The target is a bacterial STAS domain-containing protein.

Target sequence: MDPEEILQITSTSDDQNPGWIQVNLAGKLSSDAAKWFRSEINRLLISGYREIDLDLSSLQYIDSFGLAELVPAYLGACEKKGTLRIINPRRLIRHILVSAHLDDVIEIGPAQEK

Starting minibinder sequence: SNERVLDEYVEDGQPYLALFEDNGEYIVDGDGEEVFFKSEKDARKLFEKRAEEYRETFKEYRKMLQ

Predicted complex (target, then binder):
Amino acid sequence: MDPEEILQITSTSDDQNPGWIQVNLAGKLSSDAAKWFRSEINRLLISGYREIDLDLSSLQYIDSFGLAELVPAYLGACEKKGTLRIINPRRLIRHILVSAHLDDVIEIGPAQEK
Amino acid sequence: SNERVLDEYVEDGQPYLALFEDNGEYIVDGDGEEVFFKSEKDARKLFEKRAEEYRETFKEYRKMLQ
Repeated sequence: MDPEEILQITSTSDDQNPGWIQVNLAGKLSSDAAKWFRSEINRLLISGYREIDLDLSSLQYIDSFGLAELVPAYLGACEKKGTLRIINPRRLIRHILVSAHLDDVIEIGPAQEK
Repeated sequence: SNERVLDEYVEDGQPYLALFEDNGEYIVDGDGEEVFFKSEKDARKLFEKRAEEYRETFKEYRKMLQ
């Protein structure tokens, strides 16, 4: 199955904050889709983005393959002196992330202006 | 936030379904869907029903792999 049939990746930038981008994941971050996710983050970093907000509000599920790609994506941003944070995970997704101790490494929070 | 996990269905170390309490509401989350209840009893009834459906699904899946 093509990864684009399992996972949809969309992004939104802001001309007033040119190093920032919000990346929205919808569907399932699993299997080959997890590798596609990683390559898309790498592409954004190569394009010059440094502050990535990974919006999981539409993510339905994440498995061990998806979990395994989150830390490398975060470290890739850190290598370029930026960051990646997770925002708006649904309750089950947040529970999965916390159970895997990803909140010890990657900031997980809401998309608040505060 | 102040939400807490009351129960979960786990298969091979991964949660597939969970029952939460958050600010007096009870939530069953699984299959990309959150269902809200004002009563823990009602939420647990749905949670147990869905957990049993998952158990049957994984039982059939393992049978297929044999």

All structures and binding effects here are model predictions, and experiments might show something different.

## Candidate 1

Q: The starting design is the first reference. Its Glu8 hydrogen-bonds to target His95, and its loop residue Gln14 grazes target Tyr61, Ile62, Ser64, Leu67 and Ile96. Its Asp29 forms a salt bridge with target Arg90, rests against target Leu92 and hydrogen-bonds to that leucine's backbone. What do E8Y, Q14V and D29L do?

A: Predicted affinity decreases, and the reference stays. The model finds no reliable binding mode, so new contacts cannot be read. Trading polar side chains for more hydrophobic ones may cost hydrogen bonds without adding a good fit.

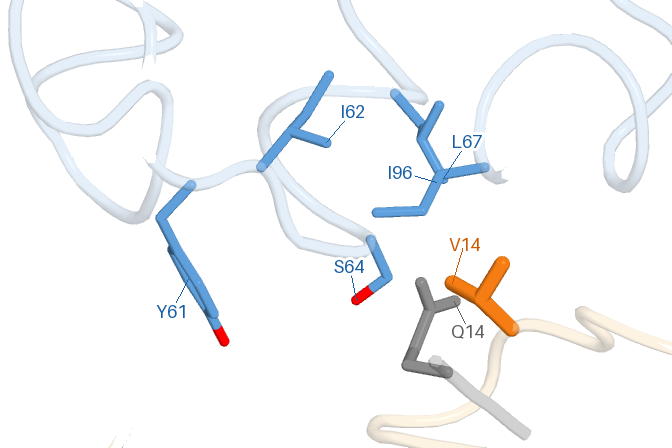
Q14V near target Tyr61, Ile62, Ser64, Leu67 and Ile96, with the old side chain gray, the new one orange and target residues blue. Only one of the repeated predictions is pictured each time, with dashes for its possible hydrogen bonds; the text counts only contacts that most of the models share.

## Candidate 2

Q: Binder Glu3, in a loop, forms salt bridges with target Arg91 and Arg94. Binder Phe20, on strand 2, lies against target Arg91, Leu92 and His95, while binder Glu33 only brushes target Arg90. How do E3Q, F20Y and E33Q fare?

A: They decrease predicted affinity and are dropped. The complex is too uncertain to inspect. Removing negative charges beside arginines could hurt, as could adding a hydroxyl to a closely packed ring.

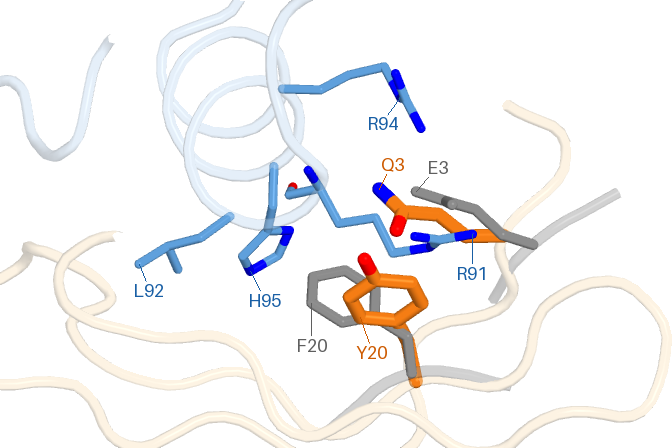
F20Y and E3Q overlaid on the reference pose, with target Arg91, Leu92, Arg94 and His95.

## Candidate 3

Q: Binder Pro15 sits against target His95 and Ile96, and its backbone hydrogen-bonds to target Tyr61. What follows from P15A together with E8S and F20T, which alter two other binder residues touching target His95?

A: The result is a decrease in predicted affinity, with no dependable placement of the binder. All these side chains shrink, probably leaving the target helix around His95 poorly covered. The reference is unchanged.

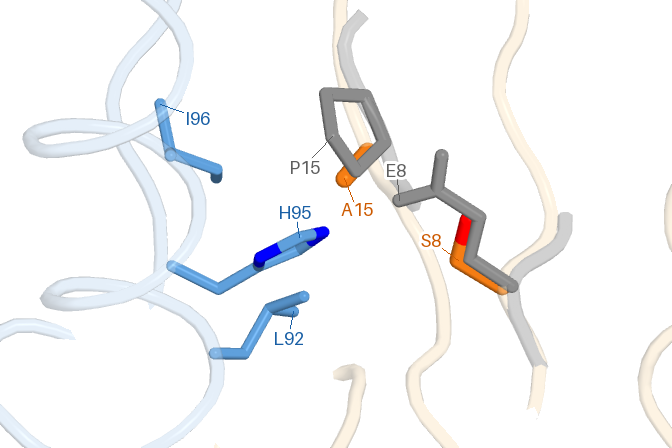
P15A and E8S overlaid on the reference pose, with target Leu92, His95 and Ile96.

## Candidate 4

Q: Binder Tyr16 leans on target Tyr61 from a loop. Binder Ile27, on strand 3, presses against target Arg91, which binder Phe36 on strand 4 just reaches. What happens with Y16V, I27W and F36T?

A: Predicted affinity decreases, so none is kept. The binding geometry is unresolved. Tryptophan may crowd target Arg91, or losing Phe36 may loosen the binder's fold, but the swaps cannot be judged separately.

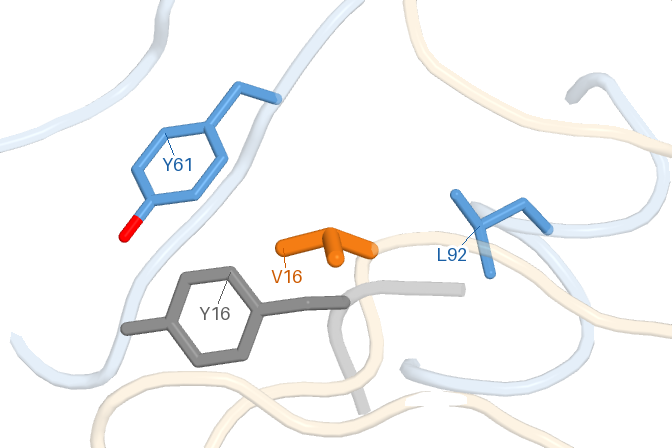
Y16V with target Tyr61 and Leu92.

## Candidate 5

Q: Binder Gln14 skims the target around Ser64, binder Pro15 touches target Tyr61, His95 and Ile96, and binder Asp29 engages target Arg90 and Leu92. What is the effect of Q14S, P15M and D29A?

A: Predicted affinity increases, and this becomes the reference. Binder Ser14 nestles against target Asp63 and hydrogen-bonds to the backbone of target Ser64. Binder Met15 spreads over target Leu92, His95 and Ile96. Binder Ala29 gives up the salt bridge and hardly meets target Leu92, but the backbone of binder Gly32 now hydrogen-bonds to target Arg90. A small polar group beside the target loop and a greasy one on its helix plausibly outweigh the lost bonds.

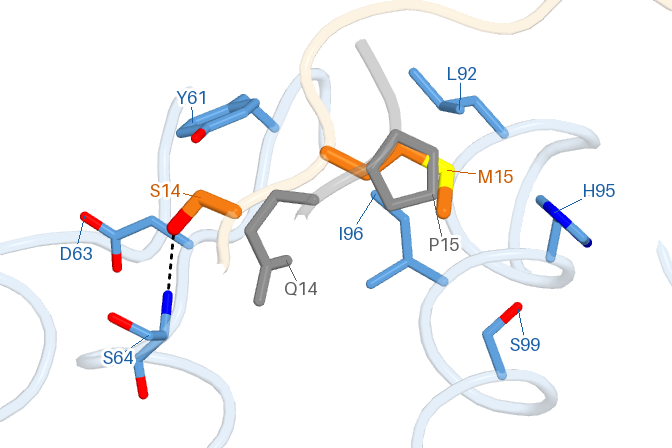
P15M and Q14S with target Tyr61, Asp63, Ser64, Leu92, His95, Ile96 and Ser99.

## Candidate 6

Q: In the new reference, binder Tyr16 both rests on and hydrogen-bonds to target Tyr61. What does Y16P do alone?

A: This swap increases predicted affinity and is carried forward. Binder Pro16 loses the hydrogen bond but still lies against the target's ring, and binder Phe20 gains contact with target Leu92. Proline sits well on aromatic rings and may also stiffen the loop in a useful shape, which valine in candidate 4 would do less well.

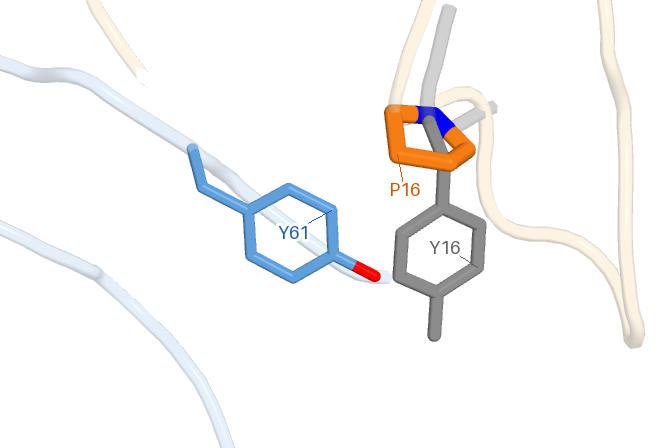
Y16P beside target Tyr61.

## Candidate 7

Q: Binder Glu8, on strand 1, touches and hydrogen-bonds to target His95. Binder Met15 covers target Leu92, His95 and Ile96, while Arg62 in the binder's helix has no lasting target contact. How does the design respond to E8Q, M15V and R62K?

A: With an increase in predicted affinity, so all three join the reference. Binder Gln8 keeps the hydrogen bond, Val15 touches only target Ile96, and Lys62 stays clear of the target. New hydrogen bonds link the backbone of binder Asp12 to target Ser64, and binder Ser14 to the backbone of target Ile62. Compact valine may let the loop settle more snugly, though its contribution is not isolated.

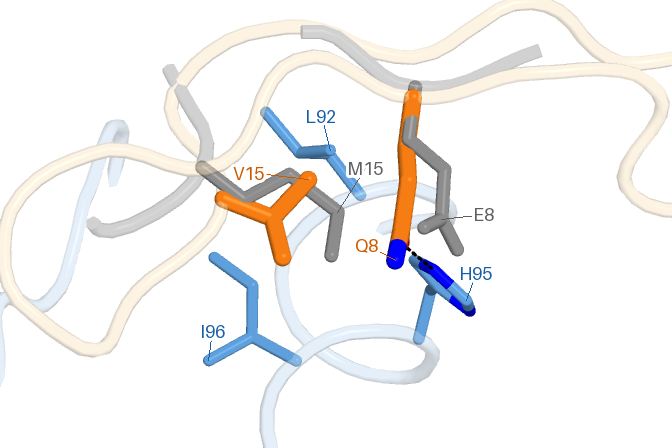
M15V and E8Q with target Leu92, His95 and Ile96.

## Candidate 8

Q: Glu53 lies in the binder's helix and has no persistent target partner. What does E53Q do?

A: Predicted affinity is essentially unchanged, and the swap is not adopted. Binder Gln53 also stays off the target, so this charge appears to matter little.

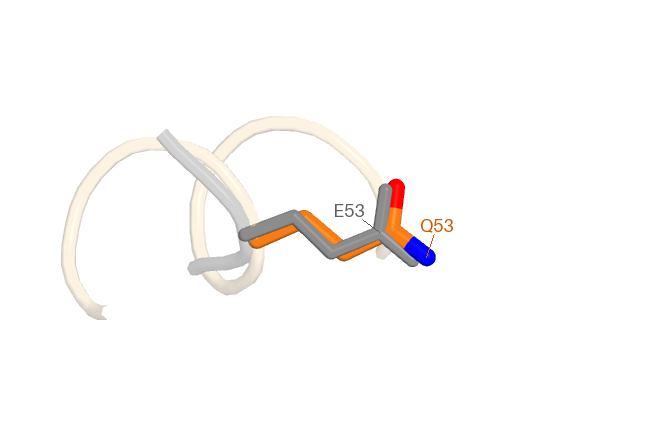
E53Q, with no target residue close enough to draw.

## Candidate 9

Q: Binder Val15 contacts target Ile96, binder Leu17 on strand 2 grazes target Leu92, and the backbone of binder Gly32 bonds to target Arg90. What comes of V15I, L17H and G32M?

A: Predicted affinity decreases sharply, and the reference stands. No trustworthy complex emerges. Position 15 has already accommodated methionine, so suspicion falls more on the polar histidine or on a side chain crowding the glycine loop.

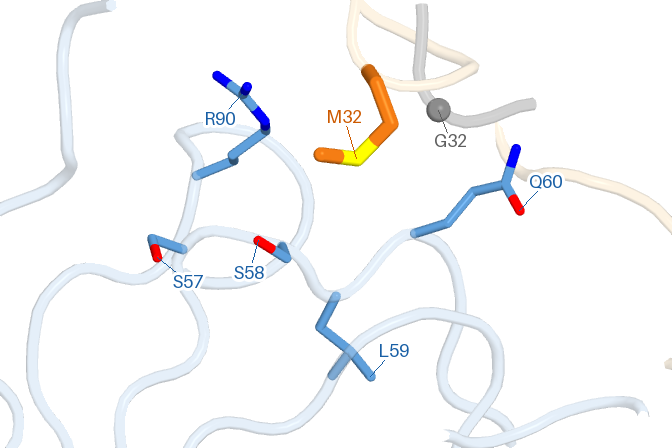
G32M near target Ser57, Ser58, Leu59, Gln60 and Arg90.

## Candidate 10

Q: Binder Phe20 lies across target Arg91, Leu92 and His95. Binder Asp22, on the same strand, forms a salt bridge with target Arg91, which binder Phe36 brushes. Where do F20H, D22L and F36M lead?

A: To a large decrease in predicted affinity, so they are discarded. The model cannot place the binder with confidence. Leucine cannot pair with arginine's charge and histidine is more polar than phenylalanine, so both kinds of contact around target Arg91 probably suffer.

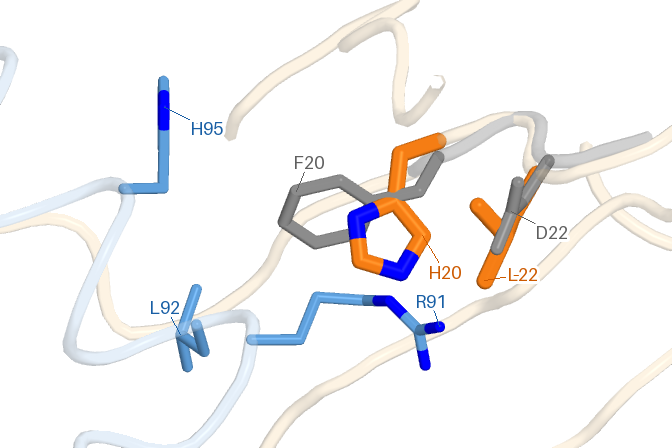
F20H and D22L overlaid on the reference pose, with target Arg91, Leu92 and His95.

## Candidate 11

Q: On the binder's strand 3, Ile27 supports target Arg91 and Ala29 lightly touches target Leu92. What do I27R and A29G do?

A: Predicted affinity decreases steeply and the docking becomes uncertain, leaving the reference in place. The new arginine may repel target Arg91, and glycine may make the strand too flexible.

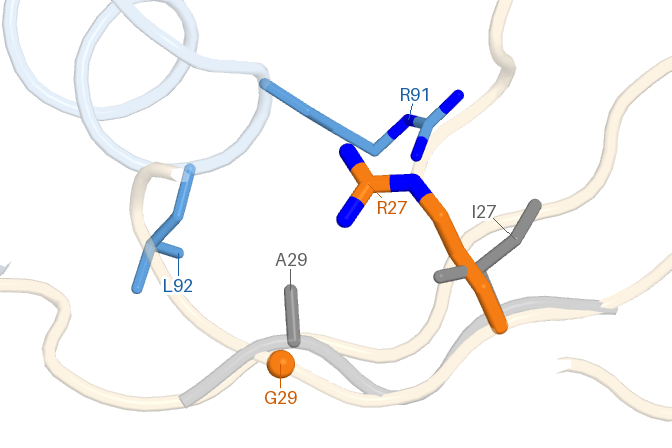
I27R and A29G overlaid on the reference pose, with target Arg91 and Leu92.

## Candidate 12

Q: Binder Glu3 lies against target Arg91 and forms a salt bridge with it. What is the effect of E3A alone?

A: It greatly decreases predicted affinity and is not kept. No reliable binding mode remains. This single swap shows that the model depends heavily on Glu3, probably for its charge, which candidate 2 also removes.

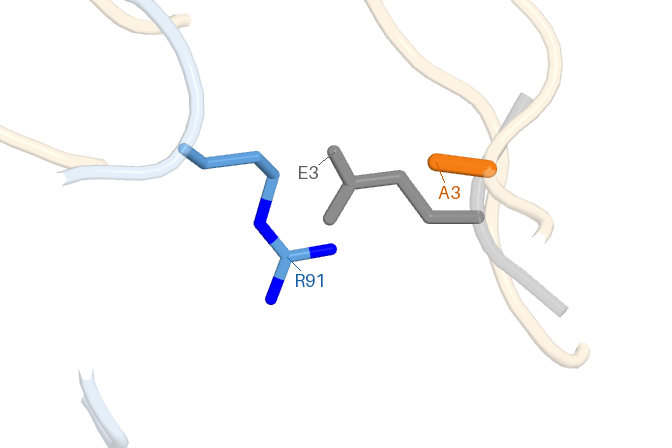
E3A beside target Arg91.

## Candidate 13

Q: The binder's own Glu56 and Tyr61 sit in its helix, neither in regular contact with the target. How do E56K and Y61K fare?

A: Predicted affinity increases, and both enter the reference. Neither lysine makes a lasting target contact, so the contacts do not explain the gain. An indirect effect on the binder's fold or overall charge is possible.

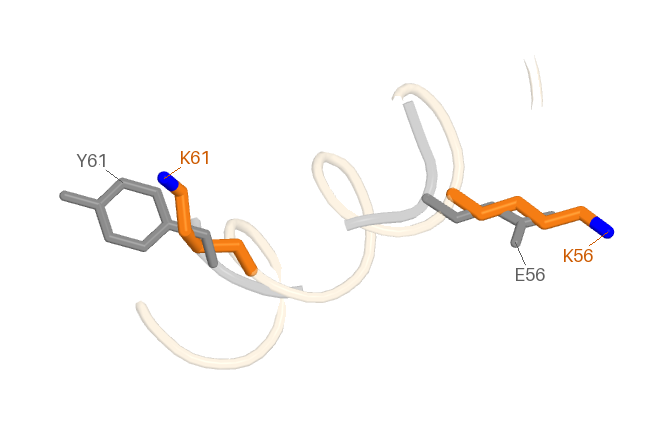
E56K and Y61K, with no target residue close enough to draw.

## Candidate 14

Q: Binder Asp22 pairs with the charge of target Arg91, and binder Gly30 on strand 3 skims target Leu92. What happens with D22E and G30F?

A: Predicted affinity holds about steady, so the reference stays. Binder Glu22 preserves the salt bridge, while Phe30 still only skims target Leu92. Binder Asp31 gains a salt bridge with target Lys28, and binder Gly32 a backbone-to-backbone hydrogen bond with target Gln60, without net benefit. Either acid seems to serve at position 22.

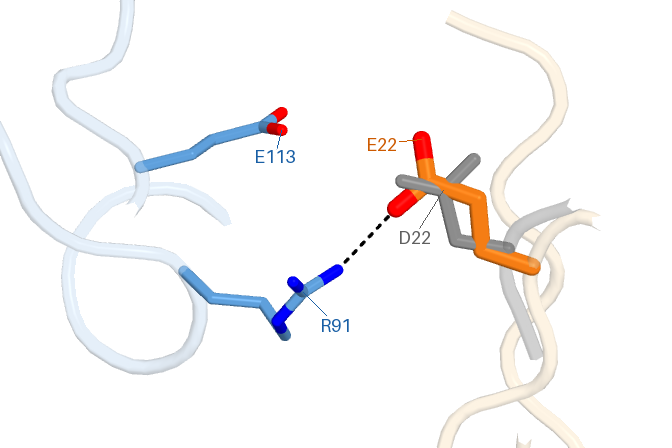
D22E with target Arg91 and Glu113.

## Candidate 15

Q: Binder Ser14 touches target Tyr61 and Asp63, hydrogen-bonding to that tyrosine and to the backbone of target Ile62. Binder Gly32 bonds through its backbone to target Arg90. What do S14W and G32Q do?

A: A large decrease in predicted affinity follows, and both are dropped. Binder Trp14 reaches target Ile62, Asp63, Ser64, Leu67 and Ile96, but the serine's hydrogen bonds vanish, as does the one from binder Asp12 to target Ser64. Binder Gln32 has no stable target contact. Broader packing apparently cannot repay the lost bonds in these loops.

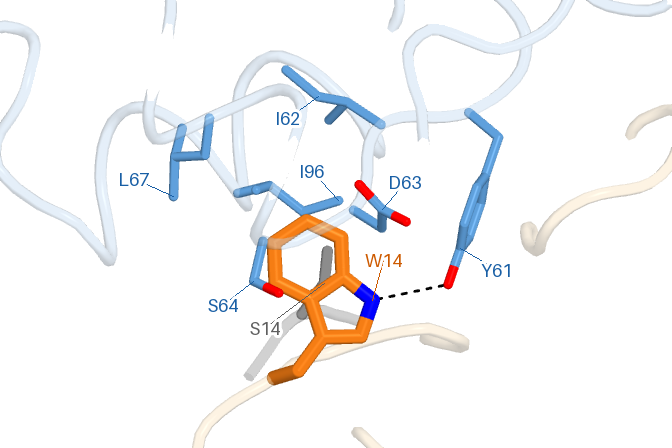
S14W with target Tyr61, Ile62, Asp63, Ser64, Leu67 and Ile96.

## Candidate 16

Q: Binder Tyr26 on strand 3 and binder Glu53 in the helix have no consistent target contact, while binder Gly30 grazes target Leu92. What results from Y26F, G30F and E53Q?

A: Predicted affinity barely moves, and the reference is retained. Binder Phe26 and Gln53 stay off the target, and Phe30 only brushes target Leu92. The links from binder Asp31 to target Lys28 and from binder Gly32 to target Gln60 reappear. They probably stem from G30F, shared with candidate 14, and again bring no clear gain.

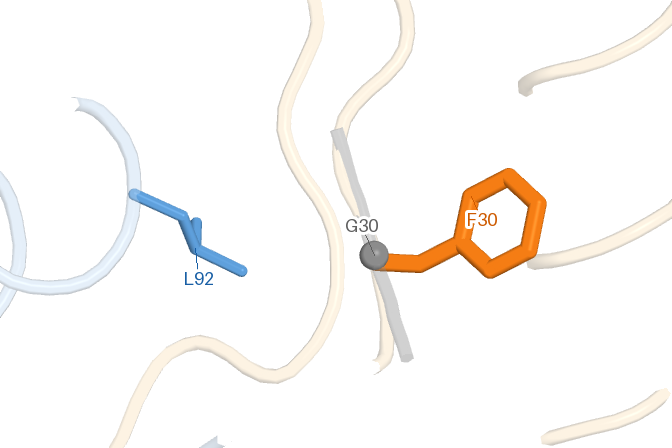
G30F beside target Leu92.

## What this target wants

Candidate 13 is the best overall, with a confidently modelled interface and a large increase in predicted affinity over the start. It carries E8Q, Q14S, P15V, Y16P, D29A, E56K, Y61K and R62K.

Final sequence: SNERVLDQYVEDGSVPLALFEDNGEYIVAGDGEEVFFKSEKDARKLFEKRAEEYRKTFKEKKKMLQ

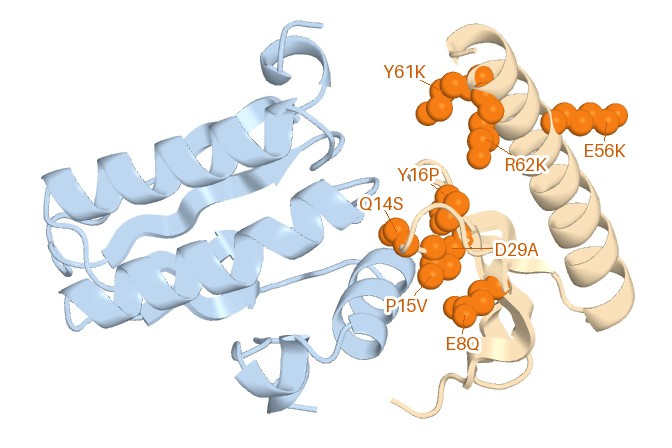
The whole final complex, with the target pale blue, the binder pale orange and side chains that differ from the start as orange spheres.

The predictions favor surrounding target Arg91 with acids at binder positions 3, 22 and 34, with hydrophobic support from binder Phe20 and Ile27. Binder Glu3 has the clearest individual evidence. Along the same target helix, binder Phe20 also covers Leu92 and His95, binder Val5 and hydrogen-bonding Gln8 meet His95, and compact binder Val15 meets Ile96.

Against the target stretch from Tyr61 to Ser64, they favor a close-fitting binder loop, with a backbone hydrogen bond from Asp12, a small polar side chain at 14 and proline at 16. Glycine at binder position 32 suits the backbone bond to target Arg90.

The predictions disfavor removing the acid at binder position 3. With less certainty, because the swaps come in groups, they also disfavor losing the acid at 22, placing a more polar residue at 20, arginine or tryptophan at 27, or bulk at 14 or 32. Extra contacts alone do not ensure higher predicted affinity.